# Design review: a minibinder against a secretion system C-terminal sorting domain-containing protein

Target sequence: MKHLYLILLFFISTMAFSQQKTSAGEIEGLSVYPNPVTNGKVFIKTKDNSPKKIMIFDVFGGSLLETTILGSELNLGNLDAGVYMIRIFEKDKVATRKLIVK

Starting binder: GPQDDEQEFQETLIDAAMDQAEELAKLLAKIKKKKKKKKKKKKGGGDAEARLLEKLMKLAALLQRLMQQQPGNAKVRIILDFVYFLLFVLFFG

All structures and binding changes described here are computational predictions, not experimental observations.

## 1. L13Q/D15K

In the starting binder, the first parent, Leu13 on helix 1 rests against the target's Val59 and Met85, while Asp15 grazes the target's Lys98. The pair of substitutions is computed to be strongly unfavorable, and the parent stays.

The candidate cannot be placed reliably on the target, so its contacts are unknown. Repulsion between the new lysine and Lys98 is plausible, but the two effects cannot be separated.

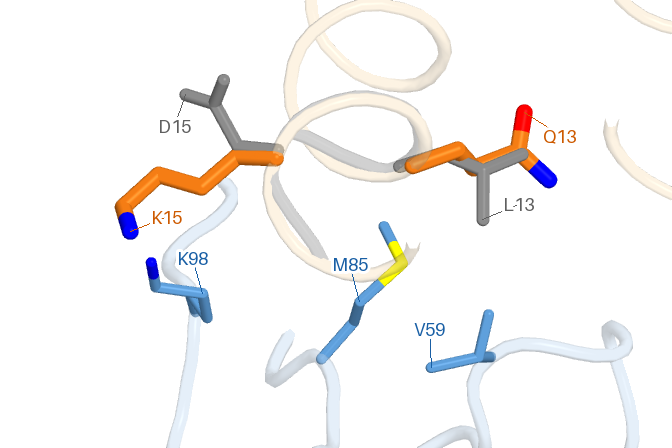
L13Q/D15K laid onto the parent's pose, with old side chains gray, new ones orange, and target Val59, Met85 and Lys98 blue. Each close-up shows one of several predicted models, with close polar atoms joined by dashes; the description keeps to bonds found in a majority of the models.

## 2. D5N/A17L/L62T

The binder's Asp5 touches target Val94 and hydrogen-bonds through its backbone to target Arg87. Ala17 skims target Val59, against which Leu62 of helix 2 packs. This candidate is computed to be neutral and is not kept.

Asn5 preserves both interactions. Leu17 now packs against Val59 while Thr62 nearly loses it, so gain and loss may cancel.

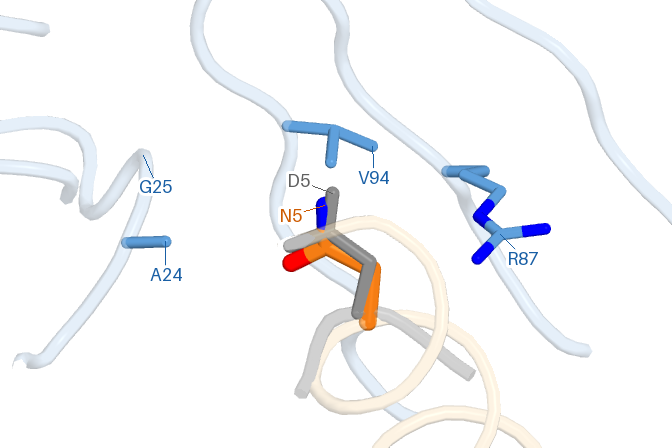
D5N with target Ala24, Gly25, Arg87 and Val94.

## 3. E11D/D19T

On helix 1, Glu11 has no lasting target contact, while Asp19 lies against the target's Val83 and Lys98 and forms a salt bridge with the lysine. The change is computed to be favorable, making this candidate the parent.

Asp11 stays free. Thr19 keeps the packing, trades the salt bridge for a hydrogen bond and reaches target Ile100. Binder Asp15 also settles against Lys98, and binder Phe85 against target Leu8. Threonine's methyl and hydroxyl probably suit this mixed nonpolar and polar patch, though neither substitution is tested alone.

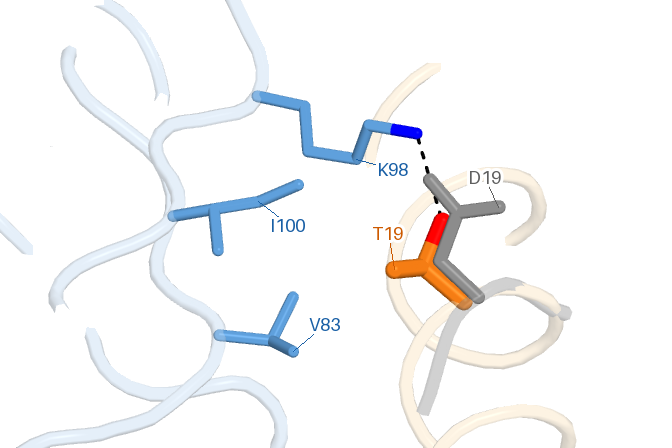
D19T with target Val83, Lys98 and Ile100.

## 4. T12M/M18H

The binder's Thr12 sits among target Met85, Thr96, Arg97 and Lys98, and its Met18 touches target Met15. Replacing both is computed to be strongly unfavorable, so the parent stands.

Met12 retains only Met85 and Thr96, and His18 has no stable partner. The binder shifts: its Gln20 gains a hydrogen bond to the target's Val83 backbone, but Asp5 leaves Val94 and Glu8 loses its bonds to Thr96 and Arg97. Methionine may be too long for a spot where the helix lies close to the target's strands.

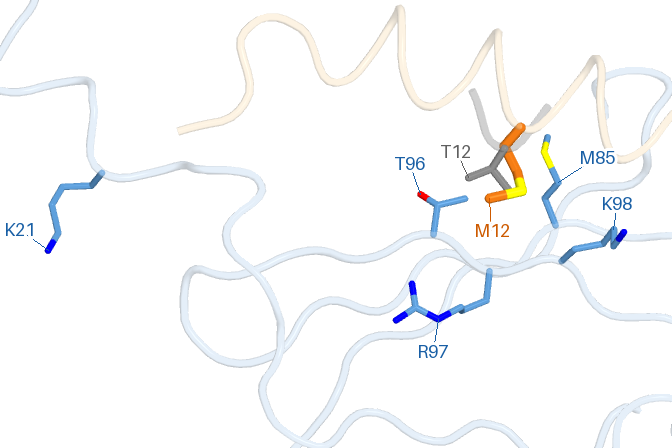
T12M with target Lys21, Met85, Thr96, Arg97 and Lys98.

## 5. Q20Y

Gln20, on the parent's helix 1, contacts target Val83. Tyrosine here is computed to be favorable and is carried forward.

Tyr20 lies instead against the target's loop residues Val59 and Phe60, while binder Ile79 loses contact with target Met15. As the only substitution, tyrosine accounts for the predicted gain, probably because its ring covers this hydrophobic loop better than an amide can.

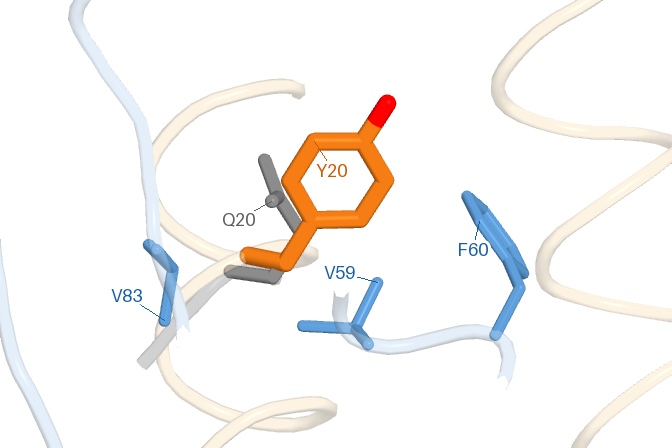
Q20Y with target Val59, Phe60 and Val83.

## 6. D15G/L62N

Binder Asp15 now packs against target Lys98 and pairs with its charge, and binder Leu62 touches target Phe60. The candidate is computed to be unfavorable and is dropped.

Gly15 hardly reaches Lys98, while Asn62 still meets Phe60. The binder moves, bringing its Tyr20 onto target Val83 and its Leu59 onto Phe60. Possible costs include the lost salt bridge, glycine's weak helix propensity and a polar amide beside an aromatic ring.

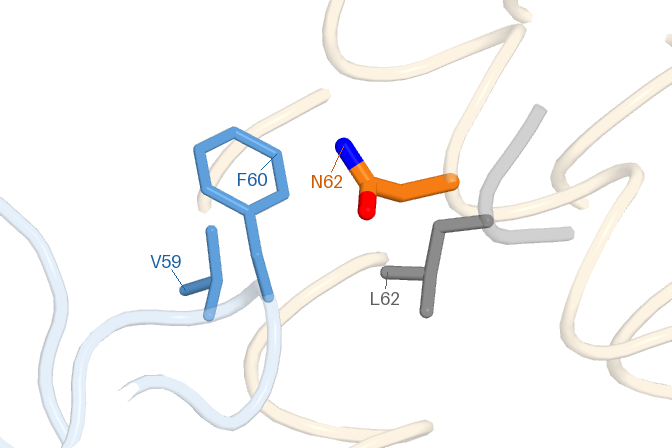
L62N with target Val59 and Phe60.

## 7. L13Q/A29I/V89F

Binder Leu13 contacts target Val59 and Met85, whereas Ala29 on helix 1 and Val89 on helix 3 have no regular target partner. Together the substitutions are computed to be favorable, and all three enter the parent.

Gln13 keeps Met85 and hydrogen-bonds to the Val59 backbone, and binder Leu62 regains Val59. Ile29 and Phe89 remain unengaged. Glutamine plausibly satisfies an exposed backbone group, although the other two could help indirectly. Since candidate 1 also contains L13Q, suspicion there falls on D15K, with the caveat that the parents differ.

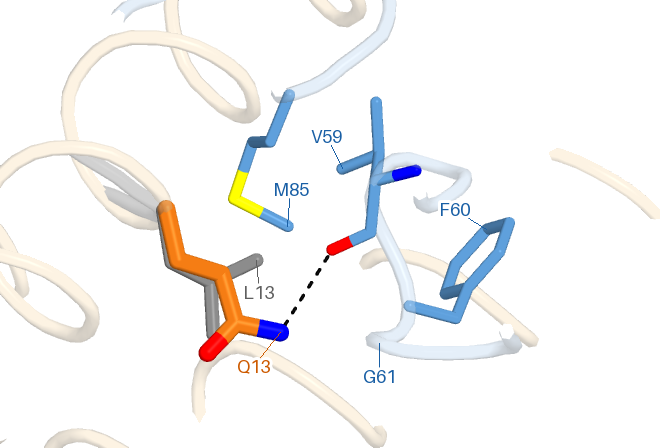
L13Q with target Val59, Phe60, Gly61 and Met85.

## 8. M18F

In this parent, Met18 of helix 1 makes no persistent target contact. Phenylalanine is computed to be neutral and is not adopted.

The ring reaches Met15 in the target's hydrophobic N-terminal segment, which suggests that contact there is worth little.

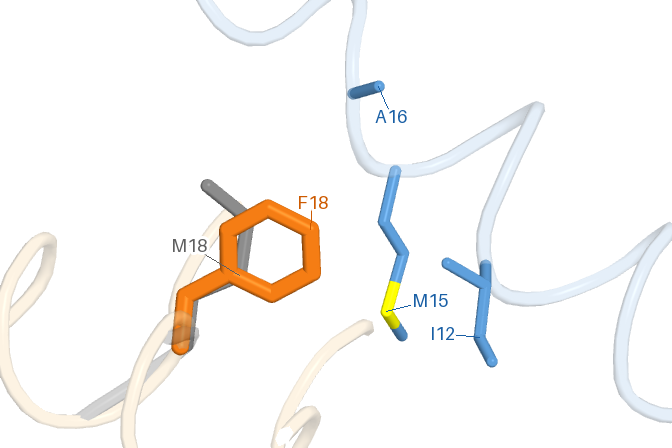
M18F with target Ile12, Met15 and Ala16.

## 9. F9G/K58E

The binder's Phe9 nestles among target Phe57, Met85, Arg87 and Thr96, and Lys58 on helix 2 leans on target Phe60. This pair is computed to be unfavorable, leaving the parent in place.

Glu58 still touches Phe60, but Gly9 only brushes the target. Binder Glu6 loses a salt bridge to Arg87 and binder Glu8 its packing against Thr96, although Thr12 gains a hydrogen bond to the Thr96 backbone. Removing the ring is the likeliest cost, but the charge reversal may contribute.

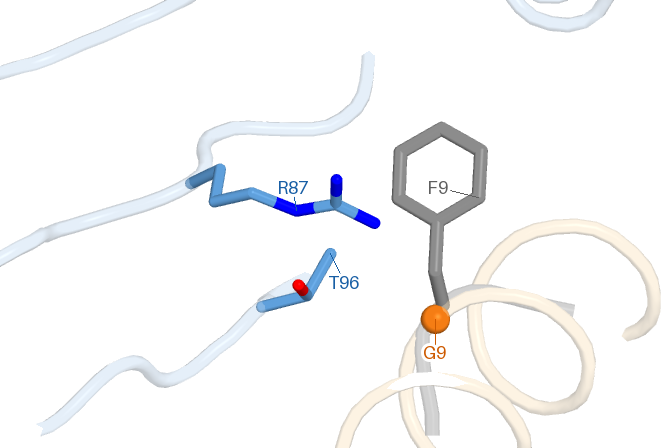
F9G with target Arg87 and Thr96.

## 10. A25G/I79V

Neither Ala25 on the binder's helix 1 nor Ile79 on helix 3 holds a steady target contact. The effect of changing them is computed to be negligible, and the parent is retained.

Gly25 stays clear of the target. Val79 touches target Met15, again without apparent benefit.

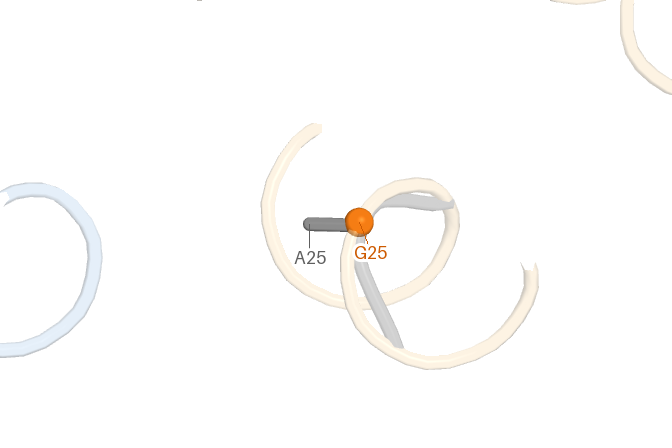
A25G, with no target residue near enough to draw.

## 11. E6Q/T12F/Y20Q

Binder Glu6 forms a salt bridge with target Arg87, Thr12 fits against target Met85 and Thr96 through Lys98, and Tyr20 covers target Val59 and Phe60. The combination is computed to be strongly unfavorable and is discarded.

Gln6 loses the bridge and Gln20 moves to target Val83. Phe12 keeps the same neighbors, but the binder is displaced: its Asp5 leaves Arg87 and Val94, and its Glu8 loses the hydrogen bond to Thr96. New links from binder Gln13 to the Phe60 backbone and from binder Glu23 to target Lys102 do not compensate. The resemblance to candidate 4 suggests that bulk at position 12 pries the helix away, though neither candidate isolates it.

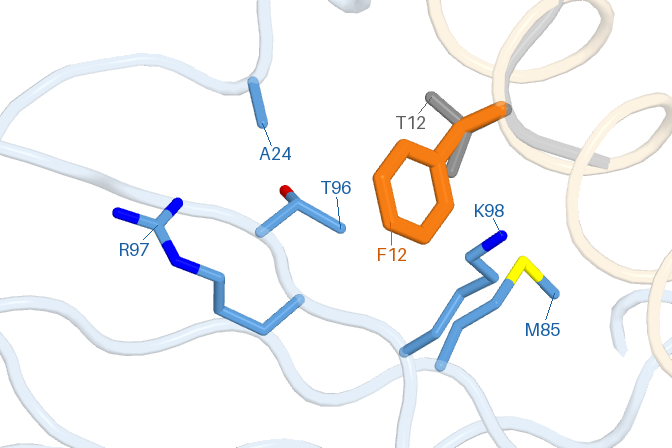
T12F with target Ala24, Met85, Thr96, Arg97 and Lys98.

## 12. A17L/K38G/K58R

In the parent, Ala17 grazes target Val59, Lys38 sits unengaged in a loop, and Lys58 contacts target Phe60. The set is computed to be neutral, and none of it is kept.

Arg58 holds Phe60 and Gly38 stays free. Leu17 gains Val59, but binder Leu62 loses it and binder Thr12 loses target Met85. As in candidate 2, packing seems to be redistributed without net gain.

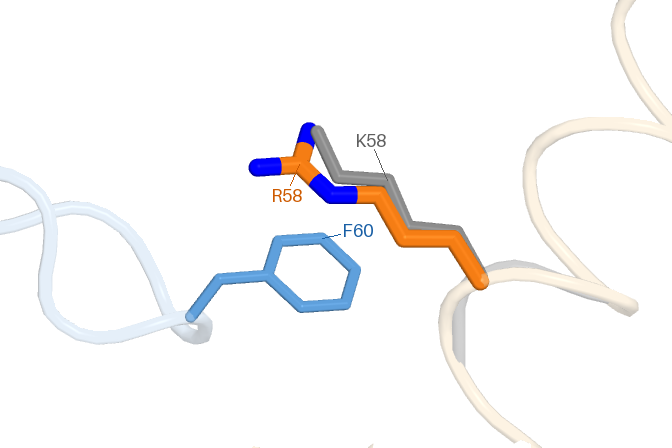
K58R with target Phe60.

## 13. Q13R/Y20D

Binder Gln13 bonds to the target's Val59 backbone and touches Met85, while binder Tyr20 rests on Val59 and Phe60. Exchanging them is computed to be unfavorable, so the parent continues.

Arg13 keeps its predecessor's contacts and adds a hydrogen bond to the Phe60 backbone. Asp20 scarcely meets target Val59 and Val83, and binder Thr12 loses Met85. Given candidate 5, swapping the ring for a short charged group beside the hydrophobic loop is the probable cost.

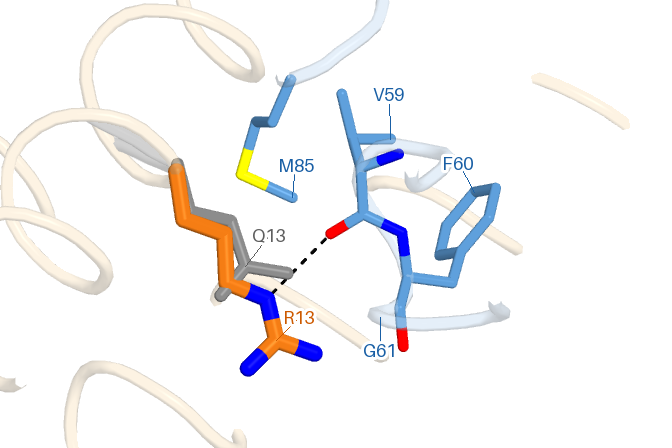
Q13R with target Val59, Phe60, Gly61 and Met85.

## 14. E22K/K33E

Glu22 and Lys33, farther along the binder's helix 1, lack stable target contacts. Reversing both charges is computed to be neutral, and the parent is unchanged.

Lys22 touches target Met15 and hydrogen-bonds to its backbone, while binder Phe82 and Leu86 meet target Leu8. The N-terminal segment again appears to offer little.

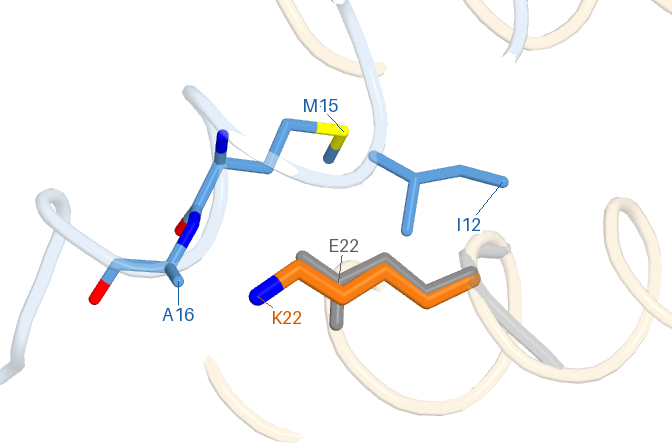
E22K with target Ile12, Met15 and Ala16.

## 15. D4A

Asp4, near the start of the binder's helix 1, has no consistent target partner. Alanine is computed to be neutral and is left out.

Ala4 is equally unengaged, which probably explains the result. Elsewhere, binder Lys75 gains a hydrogen bond to target Gln20 and binder Phe85 touches target Phe11, to no evident effect.

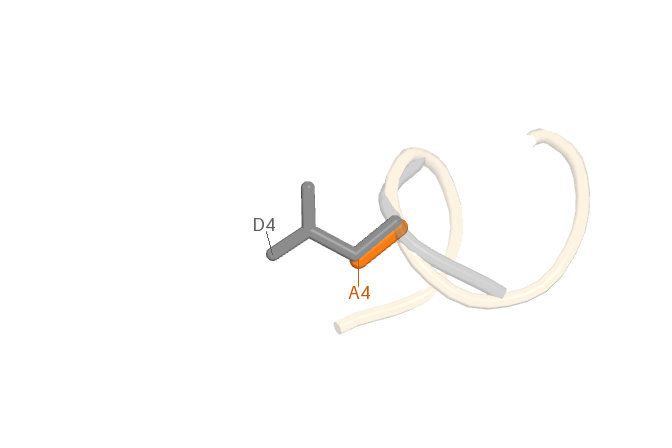
D4A, with no target residue within drawing range.

## 16. P2R

Pro2, at the tip of the binder's helix 1, makes no lasting contact with the target. The substitution is computed to be neutral, and the parent remains.

Arg2 finds no partner either, so the position seems to lie outside the interface.

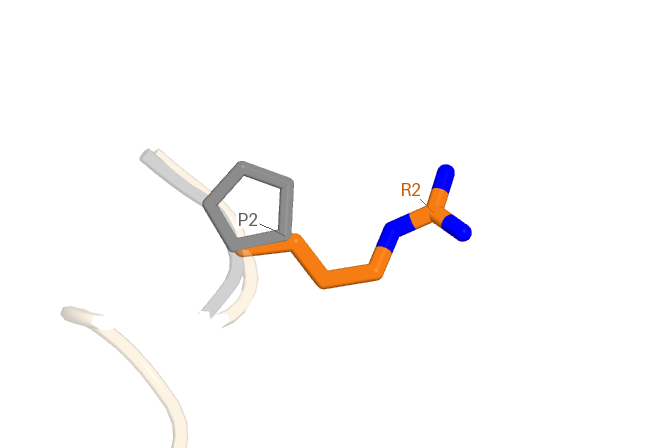
P2R, with no target residue close enough to show.

## The best design and what the target wants

Candidate 7 is the best overall. It carries E11D/L13Q/D19T/Q20Y/A29I/V89F and is computed to be strongly favorable relative to the start, with a confidently predicted interface.

Final binder: GPQDDEQEFQDTQIDAAMTYAEELAKLLIKIKKKKKKKKKKKKGGGDAEARLLEKLMKLAALLQRLMQQQPGNAKVRIILDFVYFLLFFLFFG

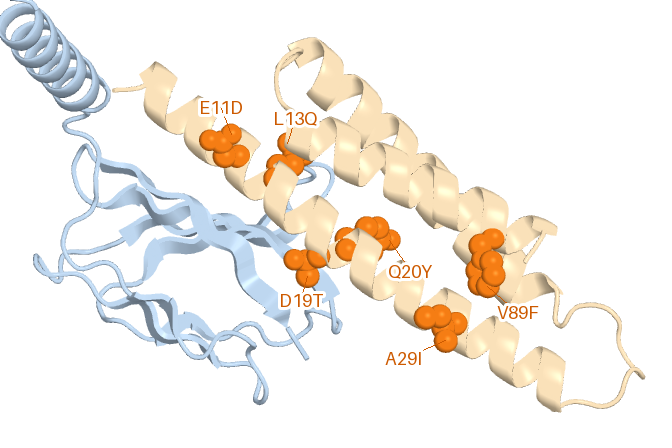
The final complex, with the target pale blue, the binder pale orange and side chains that differ from the start as orange spheres.

The predictions favor a helix lying close along the target's strands. In the models, acidic binder residues Glu6, Glu8 and Asp15 pair with target Arg87, Arg97 and Lys98, respectively. Hydrogen bonds from the binder's Asp5 backbone to Arg87, and from Glu8 to the target's Thr96 backbone, secure the start of the helix. Along this face, the favored binder has a large aromatic at position 9, small residues such as Thr12 and Ala16, and a threonine at 19 that meets both target Val83 and Lys98.

At the target's Val59 and Phe60 loop, the best-supported preference is for tyrosine at binder position 20. A long hydrogen-bond donor at 13 can engage the loop's backbone, while Lys58 and Leu62 add packing from helix 2.

The predictions argue against bulk at binder position 12, glycine at 9, lysine or glycine at 15, and aspartate at 20, although each warning comes from combined substitutions. Extra contacts with the target's N-terminal segment bring no clear predicted gain on their own.